Engineering a Nanobody Against a CHAD Domain-Containing Protein

The target was a CHAD domain-containing protein from the Terrabacteria group, and the sequence used may represent just one domain of it.

Target sequence: MREREFENYLLEDENIVSKVKAVRSRVNKARMIERHFDTSLDYIVSDDKRMYESLLKIKTEMNDVNGNISNALRKYYHFANNKIFPTLGAYIDNLE

Starting nanobody sequence: EVQLVESGGGLVQAGGSLRLSCVASGISIRDLIMAWYRQPPGNERDWVATIFYRTTLYADSVKGRFTVSRDNAKNTLYLQMNSLEPEDTATYYCWDYDNNIWGQGTLVTVSS

A model of the two together, with the target as the first chain:
């Protein structure tokens, strides 16, 4: 993970009035994902199928009922790709 | 109001098969992210399988032996468990991720 660049992205994107703690919390969730899958977020977000399946795994395997872990991955996707990953329903509909 | 009720657990010999059912009421499961978890005796709940529309995902320990599926007309989630091993002994839970609702669980015991 390009951690320091991601921290700077989070500080600007959120318009945080703002607590260093909020940025650290998102980076810590990003690290949780890397540890859980034993892989880099860069690898996950570089392929849309991997991104889709990883979001499903985070929700159900990591018990992400609040969406906070999933949101960290979605923010990293936007940071890395300069686009927003669709909702899971929209993604699967687009595959036909 | 939303309820999930598992059934189909029991005692089976190693190498055997069981099919678990999870009947939902109060909501349609068609568009939901649904999962199976299991809790071995004296251990924490472990993820087993996830289904979302045509996407199925499995824990490495069950891949190739277990199949998750659903019947939208019966509003029922299934877990087909083949080539059962003693390590598969657990209480199996169905989980509606979207509403954060769990079933009561069904016990599977695999004897050697």
């Amino acid at each position: 993970m390009r951690e320091r660049e991601f921290e700077n992205y989070l500080l600007e994107d959120e318009n945080i009035v703002s607590k260093v703690k909020a940025v650290r919390s998102r980076v810590n969730k990003a690290r949780m994902i890397e540890r859980h899958f034993d892989t880099s977020l860069d690898y996950i977000v570089s392929d849309d199928k991997r991104m889709y399946e990883s979001l499903l795994k985070i929700k159900t395997e990591m018990n992400d009922v609040n969406g906070n872990i999933s949101n960290a991955l979605r923010k990293y996707y936007h940071f890395a790709n300069n686009k927003i990953f669709p909702t899971l329903g929209a993604y699967i509909d687009n595959l036909e | 109001e939303v309820q999930l009720v598992e059934s189909g657990g029991g005692l089976v010999q190693a190498g055997g098969s069981l099919r678990l059912s999870c009947v939902a009421s109060g909501i349609s499961i068609r568009d939901l992210i649904m999962a199976w978890y299991r809790q071995p005796p004296g251990n924490e709940r472990d993820w087993v399988a996830t289904i979302f529309y045509r996407t199925t995902l499995y824990a490495d320990s069950v891949k190739g032996r277990f199949t998750v599926s659903r019947d939208n007309a019966k509003n029922t989630l299934y877990l087909q468990m083949n080539s059962l091993e003693p390590e598969d002994t657990a209480t199996y839970y169905c989980w509606d991720y979207d509403n954060n609702i769990w079933g009561q669980g069904t016990l599977v015991t695999v004897s050697s």

The target site was mostly helical. One stretch ran from Tyr52 through Leu56, Lys59 and Thr60 into a loop bearing Asn63, Asp64 and Val65, and another included Leu88, Gly89, Ile92 and Asp93. Residues are numbered sequentially along each chain, not by an antibody convention.

All structures and outcomes here come from computed predictions of the interface, not from measurements of affinity. Each trial altered the best design so far, called the incumbent, and was judged against it.

In trial 1, binder Ile33 to Leu in CDR1 had a positive predicted effect. Isoleucine had rested against target Leu56 and Lys59. Leucine kept both contacts and added target Thr60, which binder Tyr97 ceased to touch. Leucine branches farther from the backbone, and that shape may have fitted this largely nonpolar patch better. The variant became the incumbent.

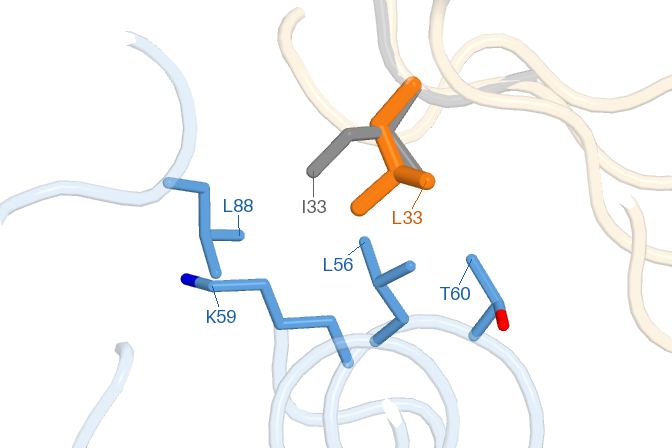
Ile33 to Leu near target Leu56, Lys59 and Thr60, with the old side chain gray, the new one orange and target residues blue. These views use one predicted model apiece and draw its polar contacts as dashes; a bond that most other predictions lack is treated as absent in the text.

Trial 2 made the CDR1 replacement Asp31 to Asn, and the ranking was essentially unchanged. Neither side chain held a steady contact with the target, which probably explains why removing the negative charge mattered so little. Asp31 stayed.

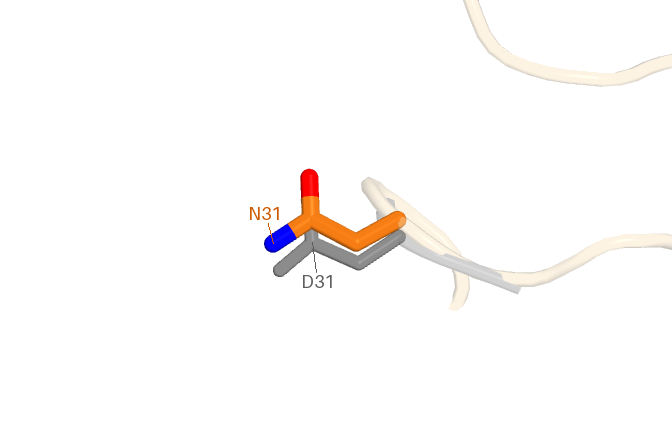
Asp31 to Asn, with no target residue close enough to be drawn.

In trial 3, binder Trp95 to Lys in CDR3 ranked far lower. The tryptophan had lain against target Thr60, Asn63 and Val65, whereas the lysine variant could not be placed on the target with confidence. A charged group may have been costly in this sheltered spot, where it would give up contact with water. Trp95 was retained.

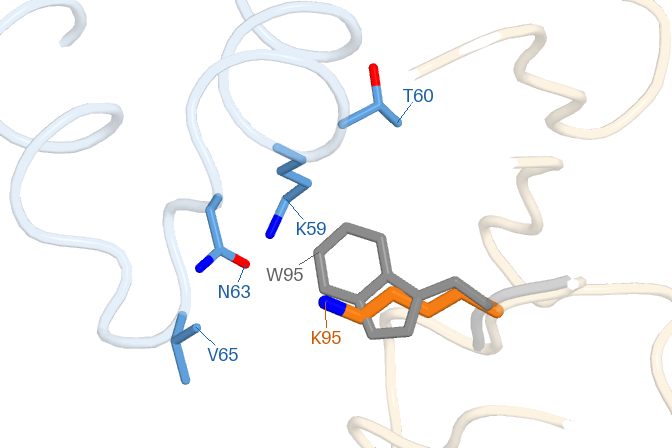
Trp95 to Lys beside target Lys59, Thr60, Asn63 and Val65.

Trial 4 changed binder Tyr97 to Asp, also in CDR3, and was predicted to bind much worse. Tyrosine had hydrogen-bonded to target Lys59 and the backbone of Asp64 while packing against both and Val65. No reliable binding arrangement emerged with aspartate, which was probably too short for these contacts and may have been repelled by Asp64. The replacement was discarded.

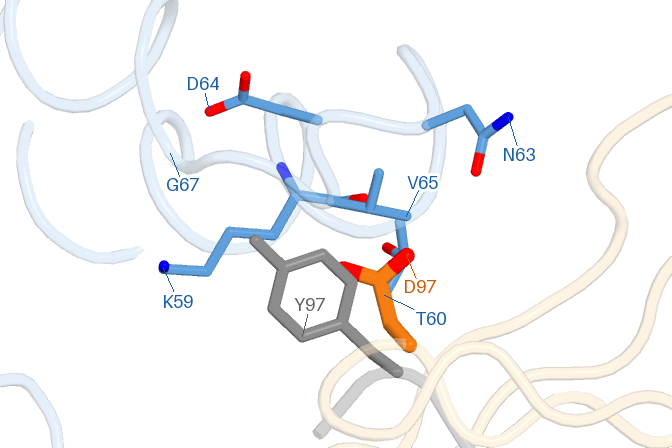
Tyr97 to Asp, overlaid on the incumbent's pose, near target Lys59, Asp64 and Val65.

For trial 5, binder Thr50 to His in CDR2, the predicted effect was strongly negative. Threonine had both touched and hydrogen-bonded to target Thr60, and with histidine the model of the complex became uncertain. Binder Ala35, Tyr37 and Trp47 also gathered around Thr60, so there was probably little room for a ring. Thr50 remained.

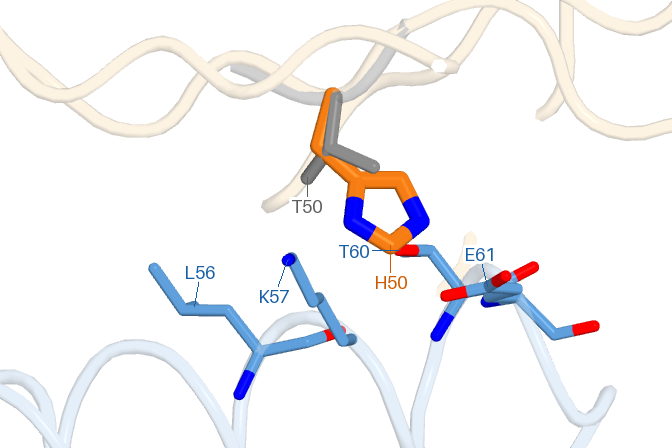
Thr50 to His, overlaid on the incumbent's pose, near target Leu56, Thr60 and Glu61.

Trial 6 tested binder Tyr97 to Arg, which ranked higher. Where tyrosine had bonded to target Lys59 and the Asp64 backbone, arginine hydrogen-bonded to the backbones of Lys59, Asp64 and Val65, and packed against Lys59, Thr60 and Val65. Its long side chain ends in several hydrogen-bond donors suited to backbone carbonyls, an advantage that apparently outweighed the nearby positive charge of Lys59. Arg97 joined Leu33 in the incumbent.

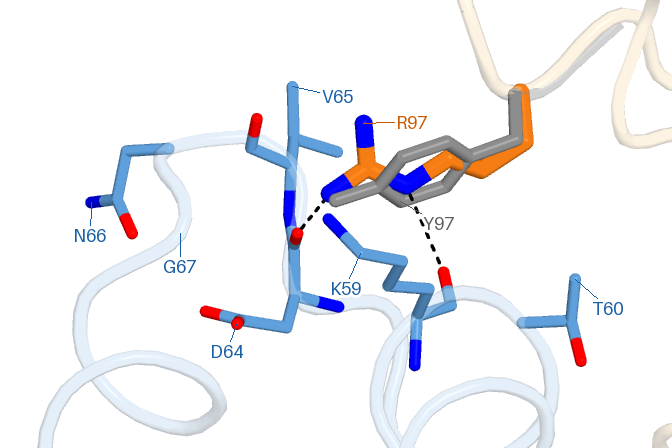
Tyr97 to Arg among target Lys59, Thr60, Asp64 and Val65.

With Arg97 to Leu in trial 7, the binder was predicted to bind far worse, and no convincing complex was obtained. Leucine could offer nonpolar surface to target Val65 but could not replace arginine's hydrogen bonds. Taken together, tyrosine, aspartate, arginine and leucine suggested that this position needed both reach and a donor at the tip. Arg97 was kept.

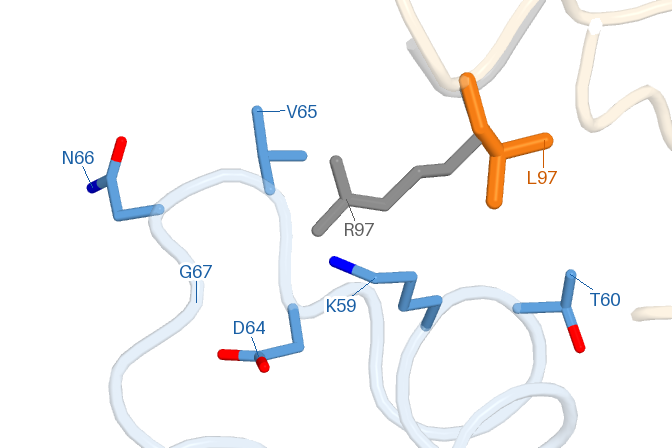
Arg97 to Leu beside target Lys59, Asp64 and Val65.

Trial 8 combined binder Tyr53 to Arg in CDR2 with Trp95 to Leu in CDR3, and the predicted effect was positive. Arg53 preserved tyrosine's contact with target Ile92 and added a salt bridge to Asp93. Leu95 made no lasting target contact, giving up those of tryptophan. Elsewhere, binder Phe52 reached Ile92, and Arg97 gained a hydrogen bond to target Asn63. Arg97 also lost its Thr60 contact, its bond to the Asp64 backbone and its close approach to the charge of Lys59.

The salt bridge was a plausible source of the gain, but neither replacement was tested alone. The tolerance of leucine at binder position 95 suggested that lysine's charge, more than the missing ring, had been the earlier difficulty. Both replacements were carried forward.

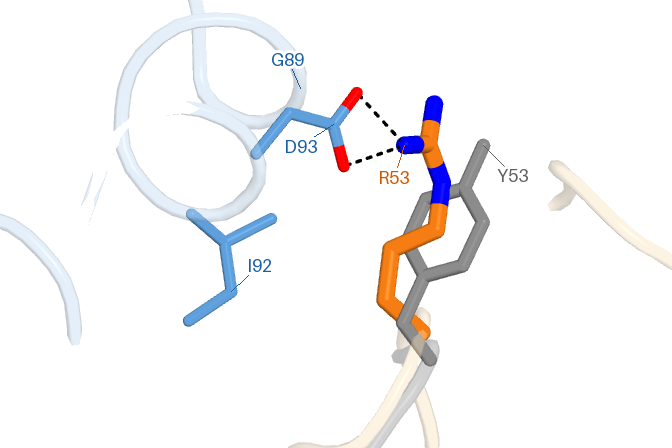
Tyr53 to Arg near target Gly89, Ile92 and Asp93.

Binder Arg54 to Asn, the CDR2 replacement in trial 9, made no appreciable difference to the ranking. Arginine had touched target Ile92 and hydrogen-bonded to its backbone. The shorter asparagine had no persistent contact, and binder Phe52 also lost touch with Ile92. These interactions apparently contributed little, and the incumbent stood.

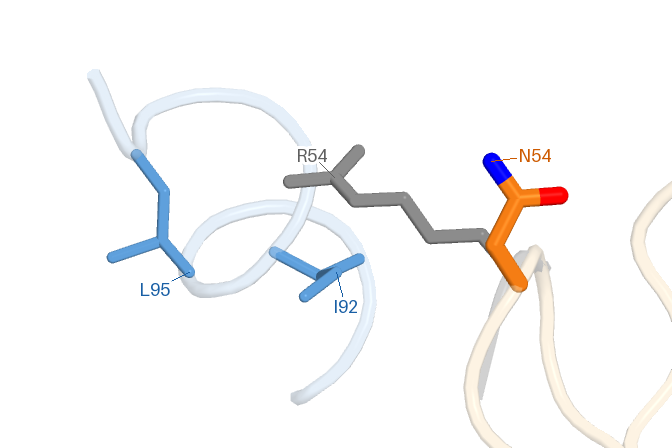
Arg54 to Asn near target Ile92 and Leu95.

In trial 10, binder Arg53 to Pro ranked far lower and left the binding mode unresolved. Proline could not reproduce arginine's salt bridge to target Asp93. Tyrosine had supported a complex without that bridge, however, so lost packing on Ile92 or distortion of CDR2 by proline's rigid backbone probably contributed. Arg53 stayed.

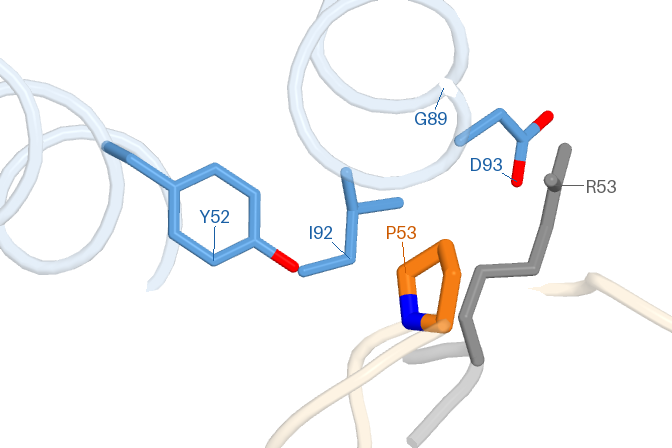
Arg53 to Pro, overlaid on the incumbent's pose, near target Ile92 and Asp93.

Trial 11 introduced binder Leu33 to Gln, with a strongly negative predicted effect. Leucine had nestled against target Leu56, Lys59 and Thr60, while the glutamine variant had no dependable placement. Since isoleucine and leucine were both accommodated, the likely problem was a polar amide on a patch that favored hydrocarbon. Leu33 was retained.

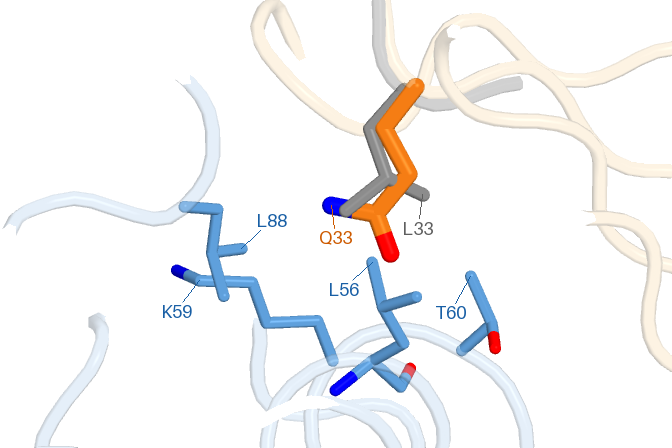
Leu33 to Gln, overlaid on the incumbent's pose, near target Leu56, Lys59 and Thr60.

In trial 12, binder Phe52 to Tyr in CDR2 ranked about level with the incumbent. Both rings packed against target Tyr52, Leu56, Leu88 and Gly89. The added hydroxyl bonded to the Gly89 backbone, but the contact with Ile92 disappeared. The shared aromatic ring seemed to matter more than this exchange, and phenylalanine was kept.

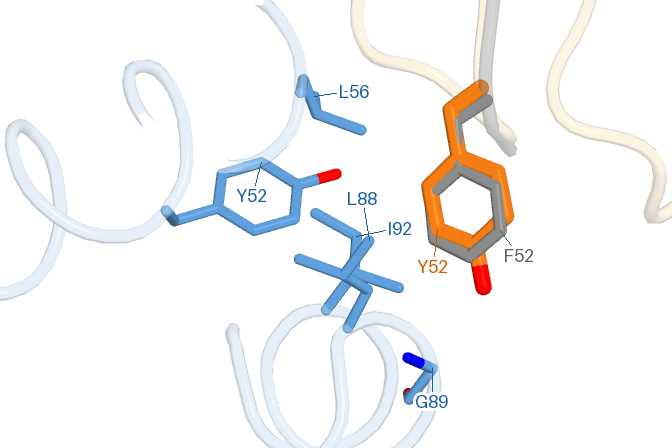
Binder Phe52 to Tyr among target Tyr52, Leu56, Leu88, Gly89 and Ile92.

Trial 13 changed binder Thr55 to Leu in CDR2, and the variant was predicted to bind much worse. Threonine had hydrogen-bonded to target Tyr52 and packed against it and Leu56. With leucine, no trustworthy complex was modelled. Loss of the hydroxyl, added bulk or both could have been responsible. Thr55 remained.

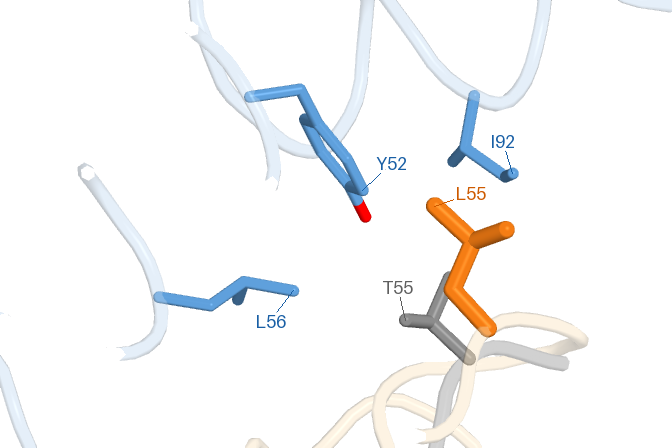
Thr55 to Leu beside target Tyr52, Leu56 and Ile92.

For binder Arg54 to Tyr in trial 14, the predicted effect was neutral. Tyrosine maintained the packing against target Ile92 but not the hydrogen bond to its backbone. Three quite different side chains had now ranked alike, suggesting a permissive position at the edge of the interface. Arg54 was left in place.

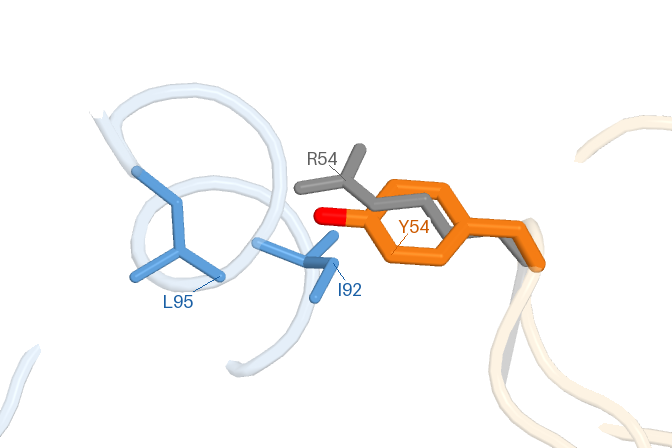
Arg54 to Tyr near target Ile92 and Leu95.

Trial 15 paired binder Phe52 to Arg with Arg54 to Leu, and ranked far lower. No confident arrangement remained to show what became of the ring's contacts or of Arg54's bond to target Ile92. Given the tolerance at position 54, the likelier cause was a charge placed against target Leu56 and Leu88, although the pairing left this unproven. Neither replacement was kept.

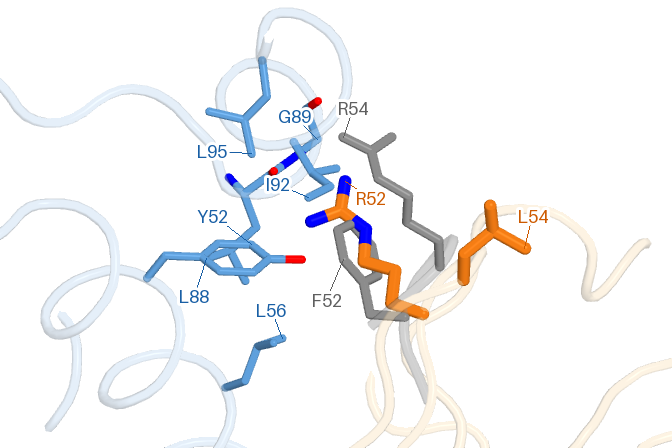
Phe52 to Arg and Arg54 to Leu, overlaid on the incumbent's pose, near target Tyr52, Leu56, Leu88 and Ile92.

Trial 16 tried binder Thr55 to Phe, and the predicted effect was sharply negative. The ring touched target Tyr52 and Ile92, but threonine's hydrogen bond and Leu56 contact were gone. Binder Phe52 lost target Tyr52, and Arg54 let go of Ile92. New contacts from binder Leu57 to target Lys57 and from binder Asn100 to the Val65 backbone evidently did not compensate. As with leucine, a larger nonpolar group seemed a poor substitute for a small hydroxyl-bearing one, and Thr55 stayed.

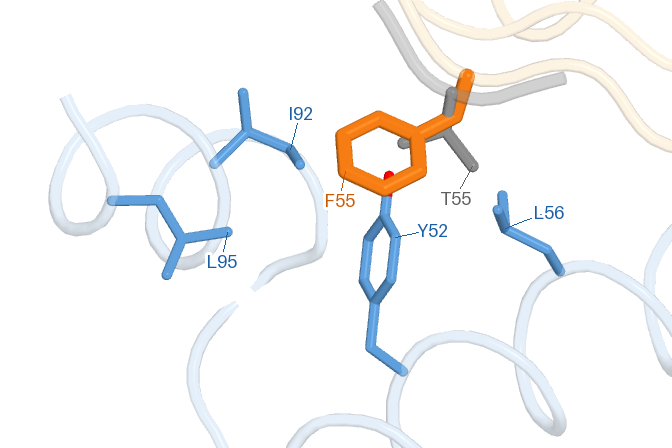
Thr55 to Phe beside target Tyr52, Leu56 and Ile92.

In trial 17, binder Thr50 to Ser together with Phe52 to Ser was predicted to bind far worse, and the nanobody's position became uncertain. Ser50 could in principle still bond to target Thr60, though without threonine's methyl group. Ser52 could hardly cover the surface that the ring had spanned from target Leu56 to Ile92. That was probably the greater loss, but the effects were not separated. Both were discarded.

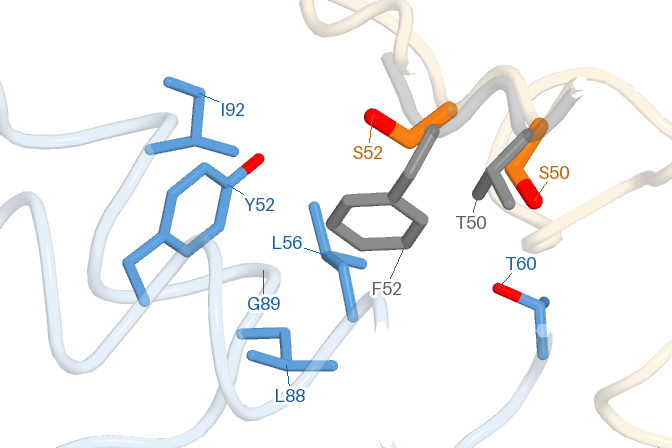
Thr50 to Ser and Phe52 to Ser, overlaid on the incumbent's pose, near target Tyr52, Leu56, Thr60 and Leu88.

Trial 18 made the CDR2 replacement Leu57 to Arg, which ranked much lower. Leucine had packed against target Glu53 and Leu56. Arginine might have paired with Glu53, yet no credible complex appeared. Poorer packing on Leu56 or repulsion from target Lys57 may have been responsible. Binder Leu57 was retained.

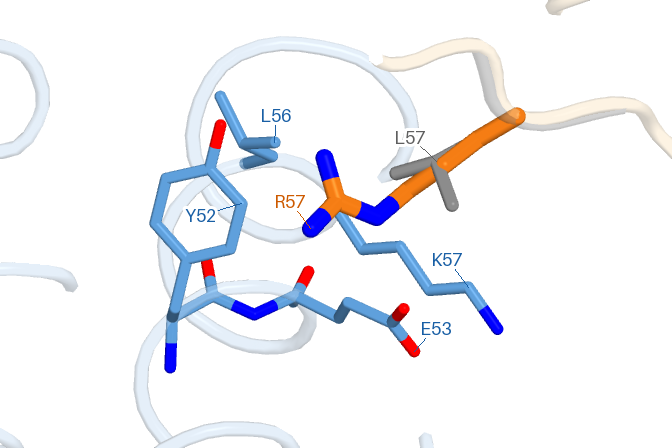
Binder Leu57 to Arg, overlaid on the incumbent's pose, near target Glu53, Leu56 and Lys57.

The best design overall was the incumbent from trial 8, carrying Ile33 to Leu, Tyr53 to Arg, Trp95 to Leu and Tyr97 to Arg. It ranked far higher than the starting nanobody, and its interface was predicted with confidence.

Final sequence: EVQLVESGGGLVQAGGSLRLSCVASGISIRDLLMAWYRQPPGNERDWVATIFRRTTLYADSVKGRFTVSRDNAKNTLYLQMNSLEPEDTATYYCLDRDNNIWGQGTLVTVSS

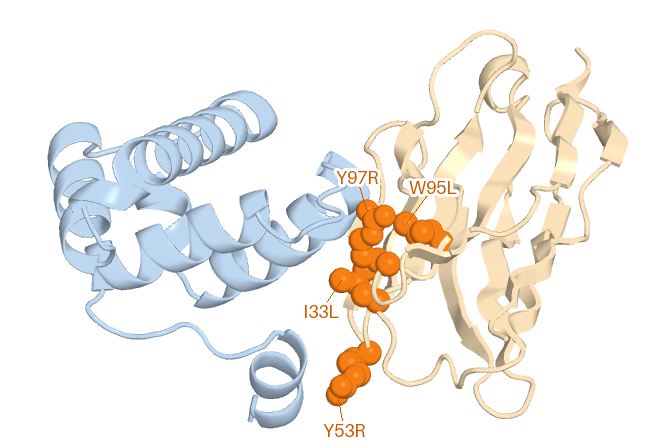
The whole final complex, with the target pale blue, the binder pale orange and side chains that differ from the start as orange spheres.

For this target, the predictions favored nonpolar cover around Leu56, supplied by binder Leu33, Leu57 and an aromatic ring at position 52 that also reached target Leu88. They favored compact hydrogen-bonding side chains at binder Thr50 and Thr55, facing target Thr60 and Tyr52 respectively, with framework Tyr37 and Trp47 also holding Thr60. Binder position 97 did best with a long donor, arginine, reaching the target's Lys59 backbone and adjoining loop. Arg53 opposite target Asp93 was part of a favorable pair of replacements, while binder positions 31 and 54 tolerated the alternatives tried alone.

The predictions argued against glutamine at binder position 33, added bulk at 50 or 55, proline at 53, positive charge at 57 or 95, and aspartate or leucine at 97. Giving up the ring at 52 also appeared unfavorable, although this was tested only alongside other replacements.